Nanobody swaps against pyridoxine/pyridoxamine 5'-phosphate oxidase

The target was pyridoxine/pyridoxamine 5'-phosphate oxidase from Xanthomonas campestris pv. campestris.

Target sequence: MTDLYAEALATFATLYAEAQNSAEIEASAMTVATANLDGRPSARTVLLKAFDARGFVFYTHLDSAKGRDLQTHPQAALLFLWRSLREAGIQVRIEGGVQLVSADESDAYFASRPRMSQIGAWASLQSQTLGSREEFEAAIAKVEATFDGRDVPRPDGWGGFRVVPQAFEFWYGAKFRLHERWRYEADAASHWSKRMLYP

Starting nanobody, numbered sequentially along the chain: QVQLVESGGALVQPGGSLRLSCAASGFIVIFSSTRWYRQAPGKEREWVAGIDDEDGRTSYEDSVEGRFTISRDDARNTVYLQMNSLKPEDTAVYYCAALDTFNEDHMQPYWGQGTQVTVSS

Backbone model:
Amino acid sequence: MTDLYAEALATFATLYAEAQNSAEIEASAMTVATANLDGRPSARTVLLKAFDARGFVFYTHLDSAKGRDLQTHPQAALLFLWRSLREAGIQVRIEGGVQLVSADESDAYFASRPRMSQIGAWASLQSQTLGSREEFEAAIAKVEATFDGRDVPRPDGWGGFRVVPQAFEFWYGAKFRLHERWRYEADAASHWSKRMLYP
Amino acid sequence: QVQLVESGGALVQPGGSLRLSCAASGFIVIFSSTRWYRQAPGKEREWVAGIDDEDGRTSYEDSVEGRFTISRDDARNTVYLQMNSLKPEDTAVYYCAALDTFNEDHMQPYWGQGTQVTVSS
């Protein structure tokens, strides 16, 4: 019996590694679509930070629009578009429920980041609008002074979301519109199926 | 505003070395993924090397791996491409491009104007 979830995840991992070693300027960039409680959708680009059998993780400011949507309506769609891969590009769609990443895991991830990235996370919480490089440098310097001589802790307003896959869709672009589309989908009992879709 | 400026392109003999620089202003290179591309006359632009934002993971196109090294100097806000064992087929205009990841909801790629590398005897 084929473990179709493991197959979908392995397929993603293979394509992601290809994208990381390609002309793609940022393979980890993905669109995240969220919705508020009224059902109004919104979308923006974020960076995939980790993935494994538990799901797909990104970190963000929790008081952002996406953060508020996901805390009140924990469903998301992820989209990767790698135009430089294979014959005519690859698109990957992932849909699922969303969990908040635990404080311990978020702290561990934050601590693993380069110090300047840790400082940047704090600086961005203190400055929502940057009018010049001088303003950004001042925000960085202020945070550096605040944490001089100590480790930089994770800000309370910075956290992770894990998208737990319920569907994958792999679109392989081909010449003359001979595209392949494969959909993996879990039912209510978490049994996975795989089917080829009409292009 | 946001600007990328390449420098270091020159005429060199086969087997020579060059170091290209991509100096950034208006954003911080540790908050960006940076790629070097090249375009020879009459050919499509091709990817050469990349360095990712936070973790600094590097990647190379097969034909340059082992000869070219991409690196980042955070203090100077500059990305470098060290090119060793240069061959005539490396002749091209070299461009750097960066995706500023600091403003996660408004990521935009930026391109430099290019610097000419010519390898001939």
């Amino acid at each position: 019996m084929t473990d179709l979830y493991a197959e979908a995840l392995a397929t993603f991992a293979t394509l992601y590694a290809e994208a990381q070693n390609s002309a793609e300027i940022e393979a980890s960039a993905m669109t995240v679509a969220t919705a508020n409680l009224d059902g109004r959708p919104s979308a923006r680009t974020v960076l995939l930070k980790a993935f494994d059998a538990r799901g797909f993780v990104f970190y963000t400011h929790l008081d952002s629009a996406k953060g508020r949507d996901l805390q009140t309506h924990p469903q998301a769609a992820l989209l990767f578009l790698w135009r430089s891969l294979r014959e005519a590009g690859i698109q990957v769609r992932i849909e699922g429920g969303v969990q908040l990443v635990s404080a311990d895991e978020s702290d561990a991830y934050f601590a693993s980041r380069p110090r300047m990235s840790q400082i940047g996370a704090w600086a961005s919480l203190q400055s929502q609008t940057l009018g010049s490089r001088e303003e950004f440098e001042a925000a960085i310097a202020k945070v550096e002074a605040t944490f001089d001589g100590r480790d930089v802790p994770r800000p309370d307003g910075w956290g992770g979301f894990r998208v737990v896959p319920q569907a994958f869709e792999f679109w392989y672009g081909a010449k003359f519109r001979l595209h392949e589309r494969w959909r993996y989908e879990a039912d209510a009992a978490s049994h996975w199926s795989k089917r080829m879709l009409y292009p | 505003q946001v600007q990328l400026v390449e420098s270091g392109g020159a005429l060199v003999q086969p087997g020579g070395s060059l170091r290209l620089s991509c100096a950034a202003s208006g954003f911080i290179v540790i908050f960006s993924s940076t790629r070097w591309y090249r375009q020879a006359p009459g050919k499509e632009r091709e990817w050469v090397a990349g360095i990712d934002d936070e973790d600094g993971r590097t990647s190379y196109e097969d034909s340059v791996e082992g000869r070219f090294t991409i690196s980042r100097d955070d203090a100077r806000n500059t990305v470098y491409l060290q090119m060793n064992s240069l061959k005539p087929e490396d002749t091209a205009v070299y461009y750097c491009a960066a995706l500023d990841t600091f403003n996660e909801d408004h990521m935009q790629p930026y391109w430099g104007q290019g610097t000419q590398v010519t390898v001939s005897s």

All structures and outcomes here were computed, not measured.

Round 1 combined D53→L and S59→L in CDR2 with A98→F in CDR3. On the target, these sites had respectively neighboured the like-charged E26, hydrogen-bonded to Q20's backbone and grazed I25. The modelled interface deteriorated. Neither leucine made firm contact and F98 added none, so losing the backbone bond may have outweighed relief from repulsion.

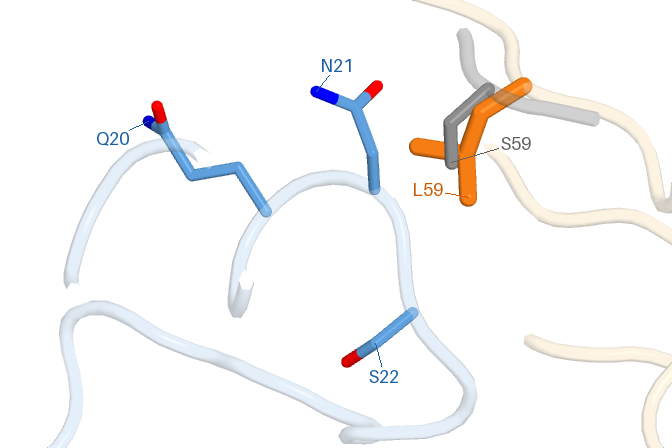
S59→L beside target Q20, N21 and S22, with the old side chain gray, the new orange and the target blue. In every panel, a dashed line is a polar contact in that particular model; the discussion ignores those that don't recur across predictions.

Round 2 tried D55→S at a contact-free CDR2 site, plus L99→F and M107→L in CDR3. L99 had touched target I25 and E26, and M107 the target's T45–L47 strand. Predicted binding held level, and the starting design remained the current lead. F99 also reached target A29, while L107 kept the strand contacts, suggesting both sites tolerate hydrophobic substitutes.

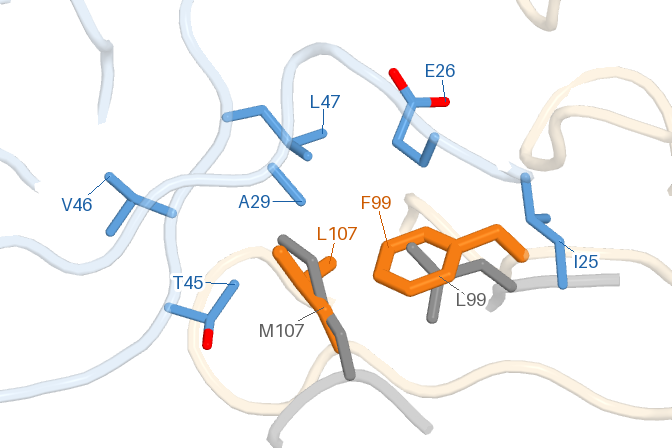
M107→L and L99→F with target I25, E26, A29 and T45–L47.

Round 3 made G26→E and I30→L in CDR1 and F102→I in CDR3. G26 had grazed target R133, I30 had touched target P114 and M116, and F102 had lain against target G120, S124, L130 and F136. The set was predicted to impair binding. The nanobody shifted and I102 retained only F136, perhaps because isoleucine cannot span the surface a ring covers.

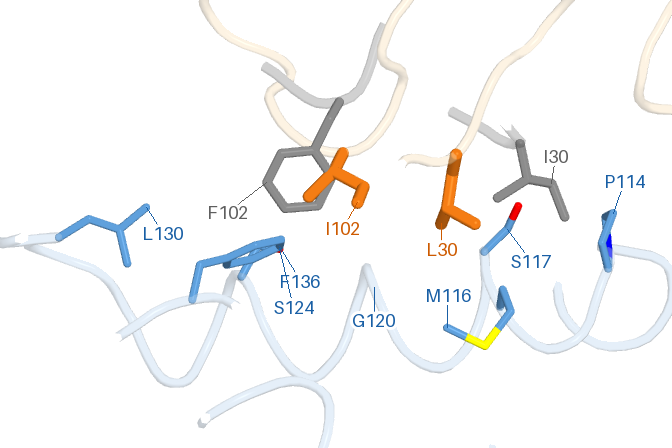
F102→I and I30→L with target M116, G120, S124 and F136.

Round 4 paired D53→W, near target E26, with A97→L and E104→Q in CDR3. A97 had brushed target I25, while E104 had a hydrogen bond to target T60 and a salt bridge to target K66. The swaps were predicted to be harmless but were not kept. W53 grazed target P114 and L97 met I25. Q104 hydrogen-bonded to target H61 and S124, possibly offsetting the lost bridge.

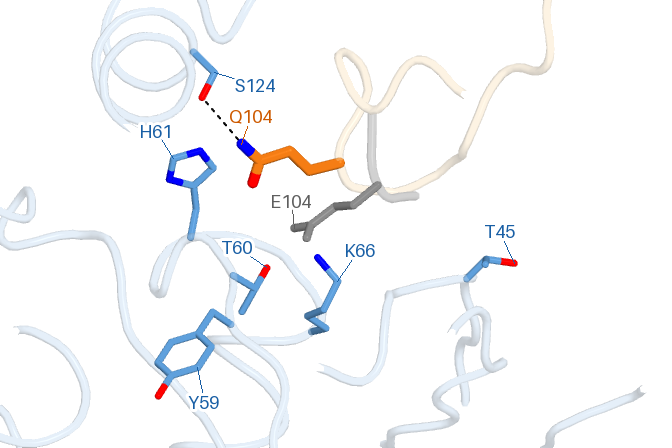
E104→Q with target T60, H61, K66 and S124.

Round 5 introduced I28→L, at a CDR1 contact with target F136, and D53→Y, beside target E26. The modelled interface improved, and this became the current lead. L28 kept its contact, while Y53 rested against target E26 and L47 and hydrogen-bonded to target K49. Replacing a repelled acid with a hydroxyl-bearing ring plausibly helped, though neither swap was tested alone.

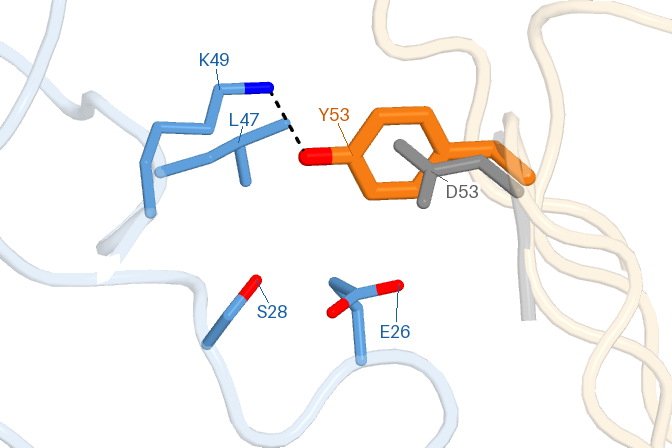
D53→Y with target E26, L47 and K49.

Round 6 changed that tyrosine, Y53→W, alongside R57→T in CDR2 and A98→L. R57 had bonded to the target's Q20 backbone, and A98 had skimmed target I25. Predicted binding diminished sharply. W53 touched only target L47, and the other two had no stable partner. The loss of hydrogen bonds from both CDR2 sites was a likely cause.

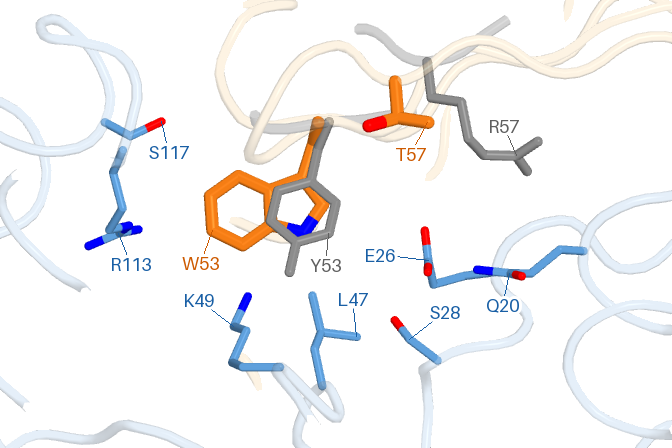
Y53→W and R57→T with target Q20, E26, L47 and K49.

Round 7 tested E54→W in CDR2 with L99→I and F102→T. E54 had formed salt bridges with target K49 and R113, L99 had touched target I25 and E26, and F102 target G120, S124 and F136. The modelled interface deteriorated badly. W54 met both basic residues without pairing their charges, I99 kept only I25, and T102 kept F136 and bonded to target R133. Lost charge pairing and thinner packing probably both contributed.

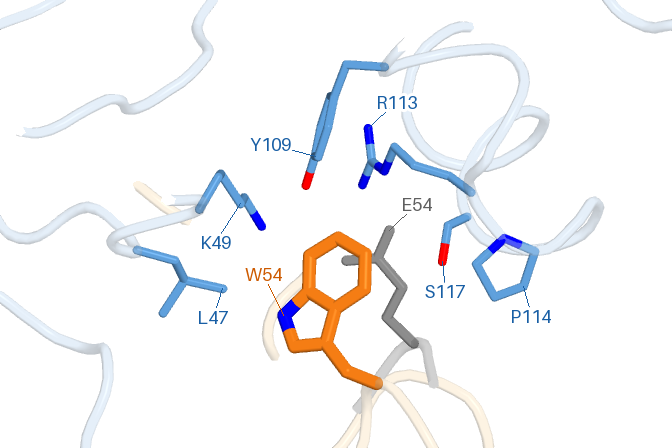
E54→W with target K49, R113 and P114.

Round 8 brought G56→S in CDR2, and L99→F and D105→E in CDR3. In the current lead, only L99 of these had steady partners, target I25 and E26. A slight boost to binding was predicted, and all three were carried forward. S56 stayed free, F99 added target A29, and E105 formed a salt bridge with target K66, perhaps through its longer reach.

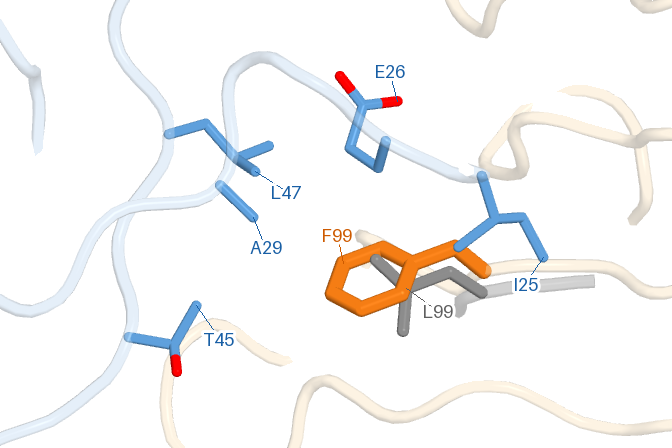
L99→F with target I25, E26 and A29.

Round 9 joined I30→V to the reversions S56→G and F99→L. I30 had touched target M116, S56 nothing, and F99 target I25, E26 and A29. Predicted binding scarcely moved, so the current lead stood. V30 held M116 and L99 gave up A29. This hinted that E105 mattered more than F99 in the previous round, without isolating it.

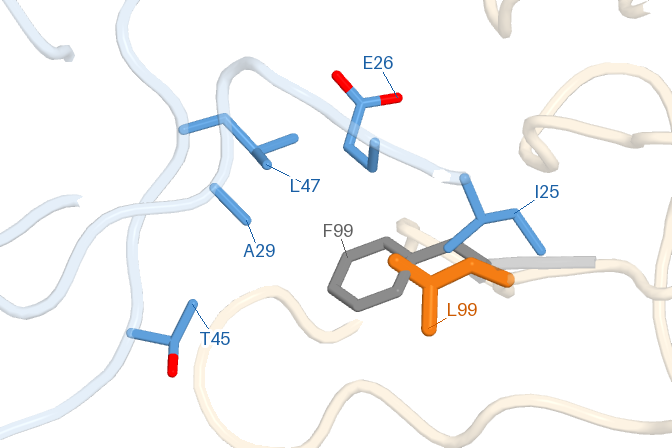
F99→L with target I25, E26 and A29.

Round 10 made S33→L in CDR1 and E104→H. S33 had hydrogen-bonded to target E26, and E104 had engaged target T60 and K66. The pair was predicted to be very harmful. In a shifted pose, L33 merely touched E26 and H104 touched target H61, suggesting that packing could not replace the polar bonds.

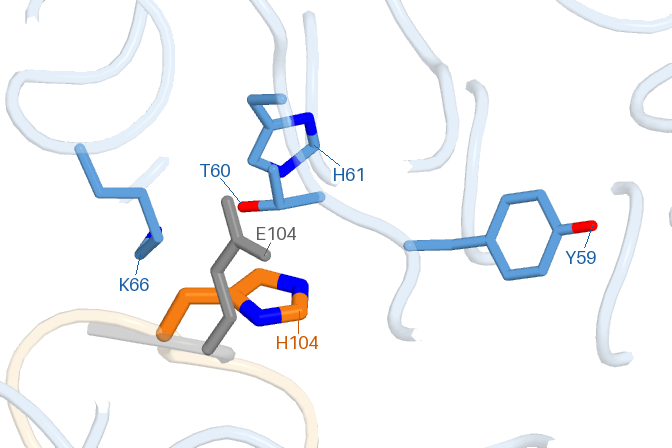
E104→H with target T60, H61 and K66.

Round 11 altered three sites lacking steady target contact: V29→I in CDR1, and N103→D and H106→N in CDR3. The predicted effect was neutral, and none was retained. The new side chains also stayed clear of the target, which probably explained the indifference.

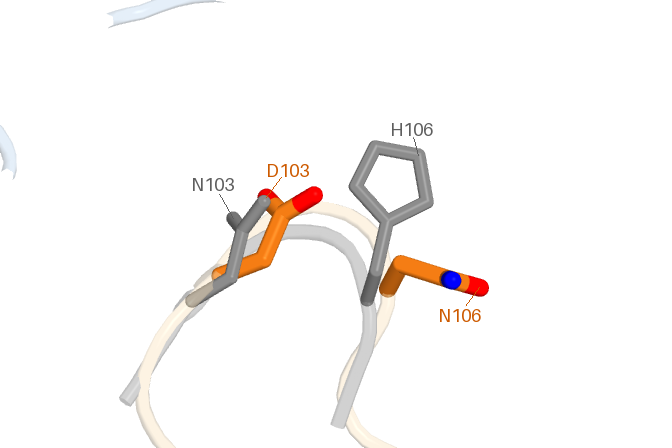
N103→D and H106→N, with no target residue near enough to draw.

Round 12 repeated V29→I with T58→K in CDR2 and P109→L in CDR3. Only P109 had touched the target, faintly, at I25. The modelled interface improved slightly, making this the current lead. L109 settled against I25, while I29 and K58 found no partner. Added hydrophobic contact was a plausible reason, though binder Y53 lost its hold on target E26 and K49.

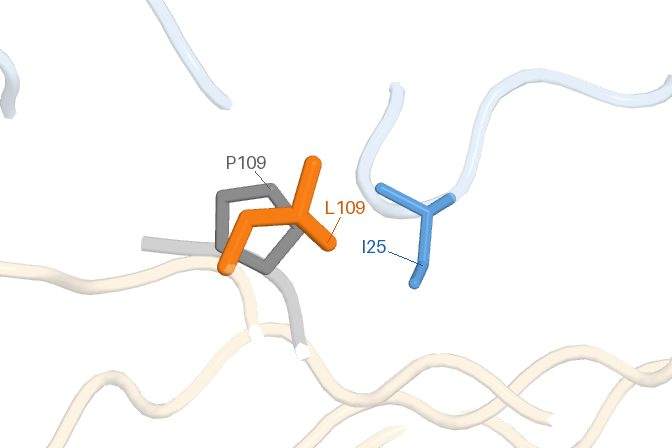
P109→L with target I25.

Round 13 put A97→F, E104→T and E105→D into CDR3. A97 had grazed target I25, E104 had bonded to target T60 and H61, and both glutamates had paired with target K66. These swaps were predicted to impair binding severely. F97 met I25 and D105 kept its bridge, but T104 hardly reached the target, probably being too short to make the bonds.

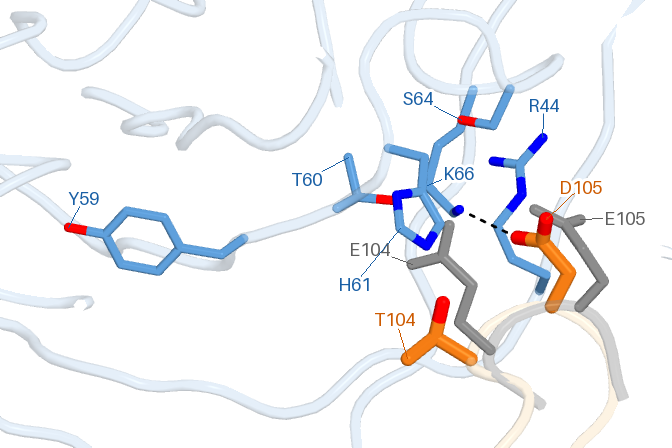
E104→T and E105→D with target T60, H61 and K66.

Round 14 combined F31→H in CDR1 with R57→S and F102→L. F31 had touched target M116, G120 and I140, R57 had bonded to target Q20 and N21, and F102 had covered target A123, S124 and F136. The combination was predicted to diminish binding. H31 met target M116 and S117, L102 met G120, F136 and I140, and S57 lost contact. Missing arginine bonds or altered helix packing could have been responsible.

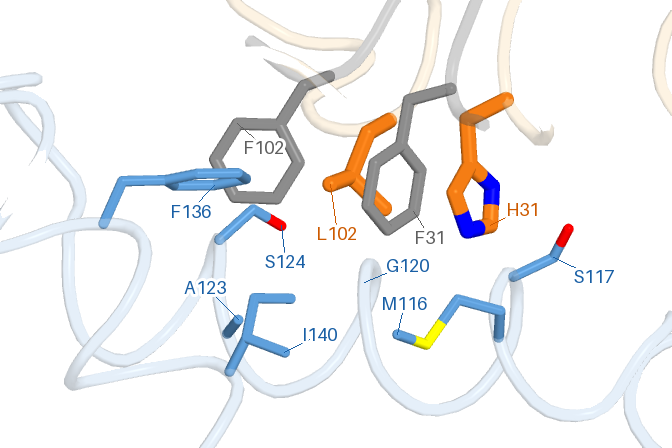
F102→L and F31→H with target M116, G120, F136 and I140.

Round 15 tried R35→W in CDR1 with A97→Y and M107→N. R35 had bonded to the target's E24 backbone and touched target I25, which A97 grazed, while M107 had rested on target L47. The modelled interface deteriorated drastically. No reliable pose emerged, so contacts could not explain the result.

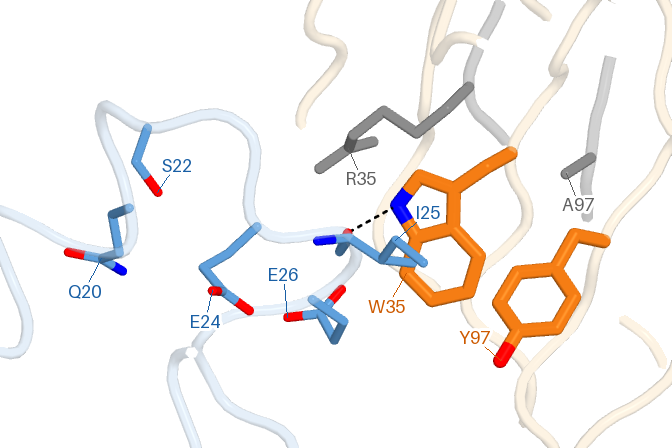
R35→W and A97→Y with target E24, I25 and E26.

The best design came from round 12 and was predicted to bind far better than the start, with a confidently modelled interface. It carried I28→L, V29→I, D53→Y, G56→S, T58→K, L99→F, D105→E and P109→L.

Final sequence: QVQLVESGGALVQPGGSLRLSCAASGFLIIFSSTRWYRQAPGKEREWVAGIDYEDSRKSYEDSVEGRFTISRDDARNTVYLQMNSLKPEDTAVYYCAAFDTFNEEHMQLYWGQGTQVTVSS

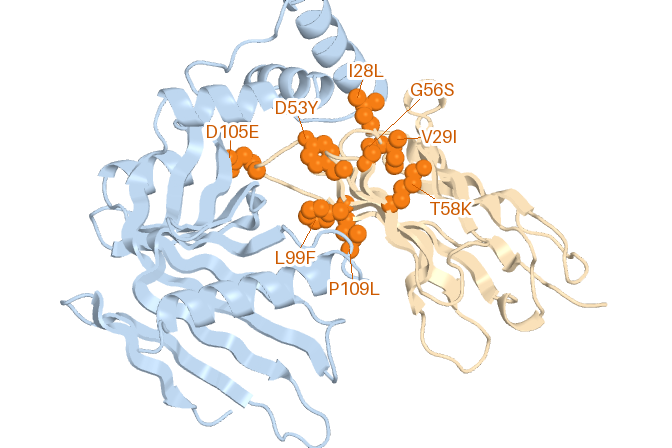
The final complex, with the target pale blue, the binder pale orange and changed side chains as orange spheres.

Although swaps were always grouped, the predictions favored a recognisable pattern. Polar anchors on the binder were E54 facing target K49 and R113, and glutamates at 104 and 105 near target K66, with glutamine tolerated at 104. Binder S33, R35, Y37 and R57 supplied hydrogen bonds to the target's Q20–E26 stretch, and tyrosine was preferred at 53.

For packing, the predictions favored binder phenylalanines at 31 and 102 and leucine at 28 against the target helices bearing M116 and F136, with hydrophobic side chains at 99 and 109 near target I25 and at 107 near target L47. They disfavored designs that shrank binder F102, shortened R57, put threonine or histidine at 104, or replaced S33, R35 or E54 with hydrophobic bulk.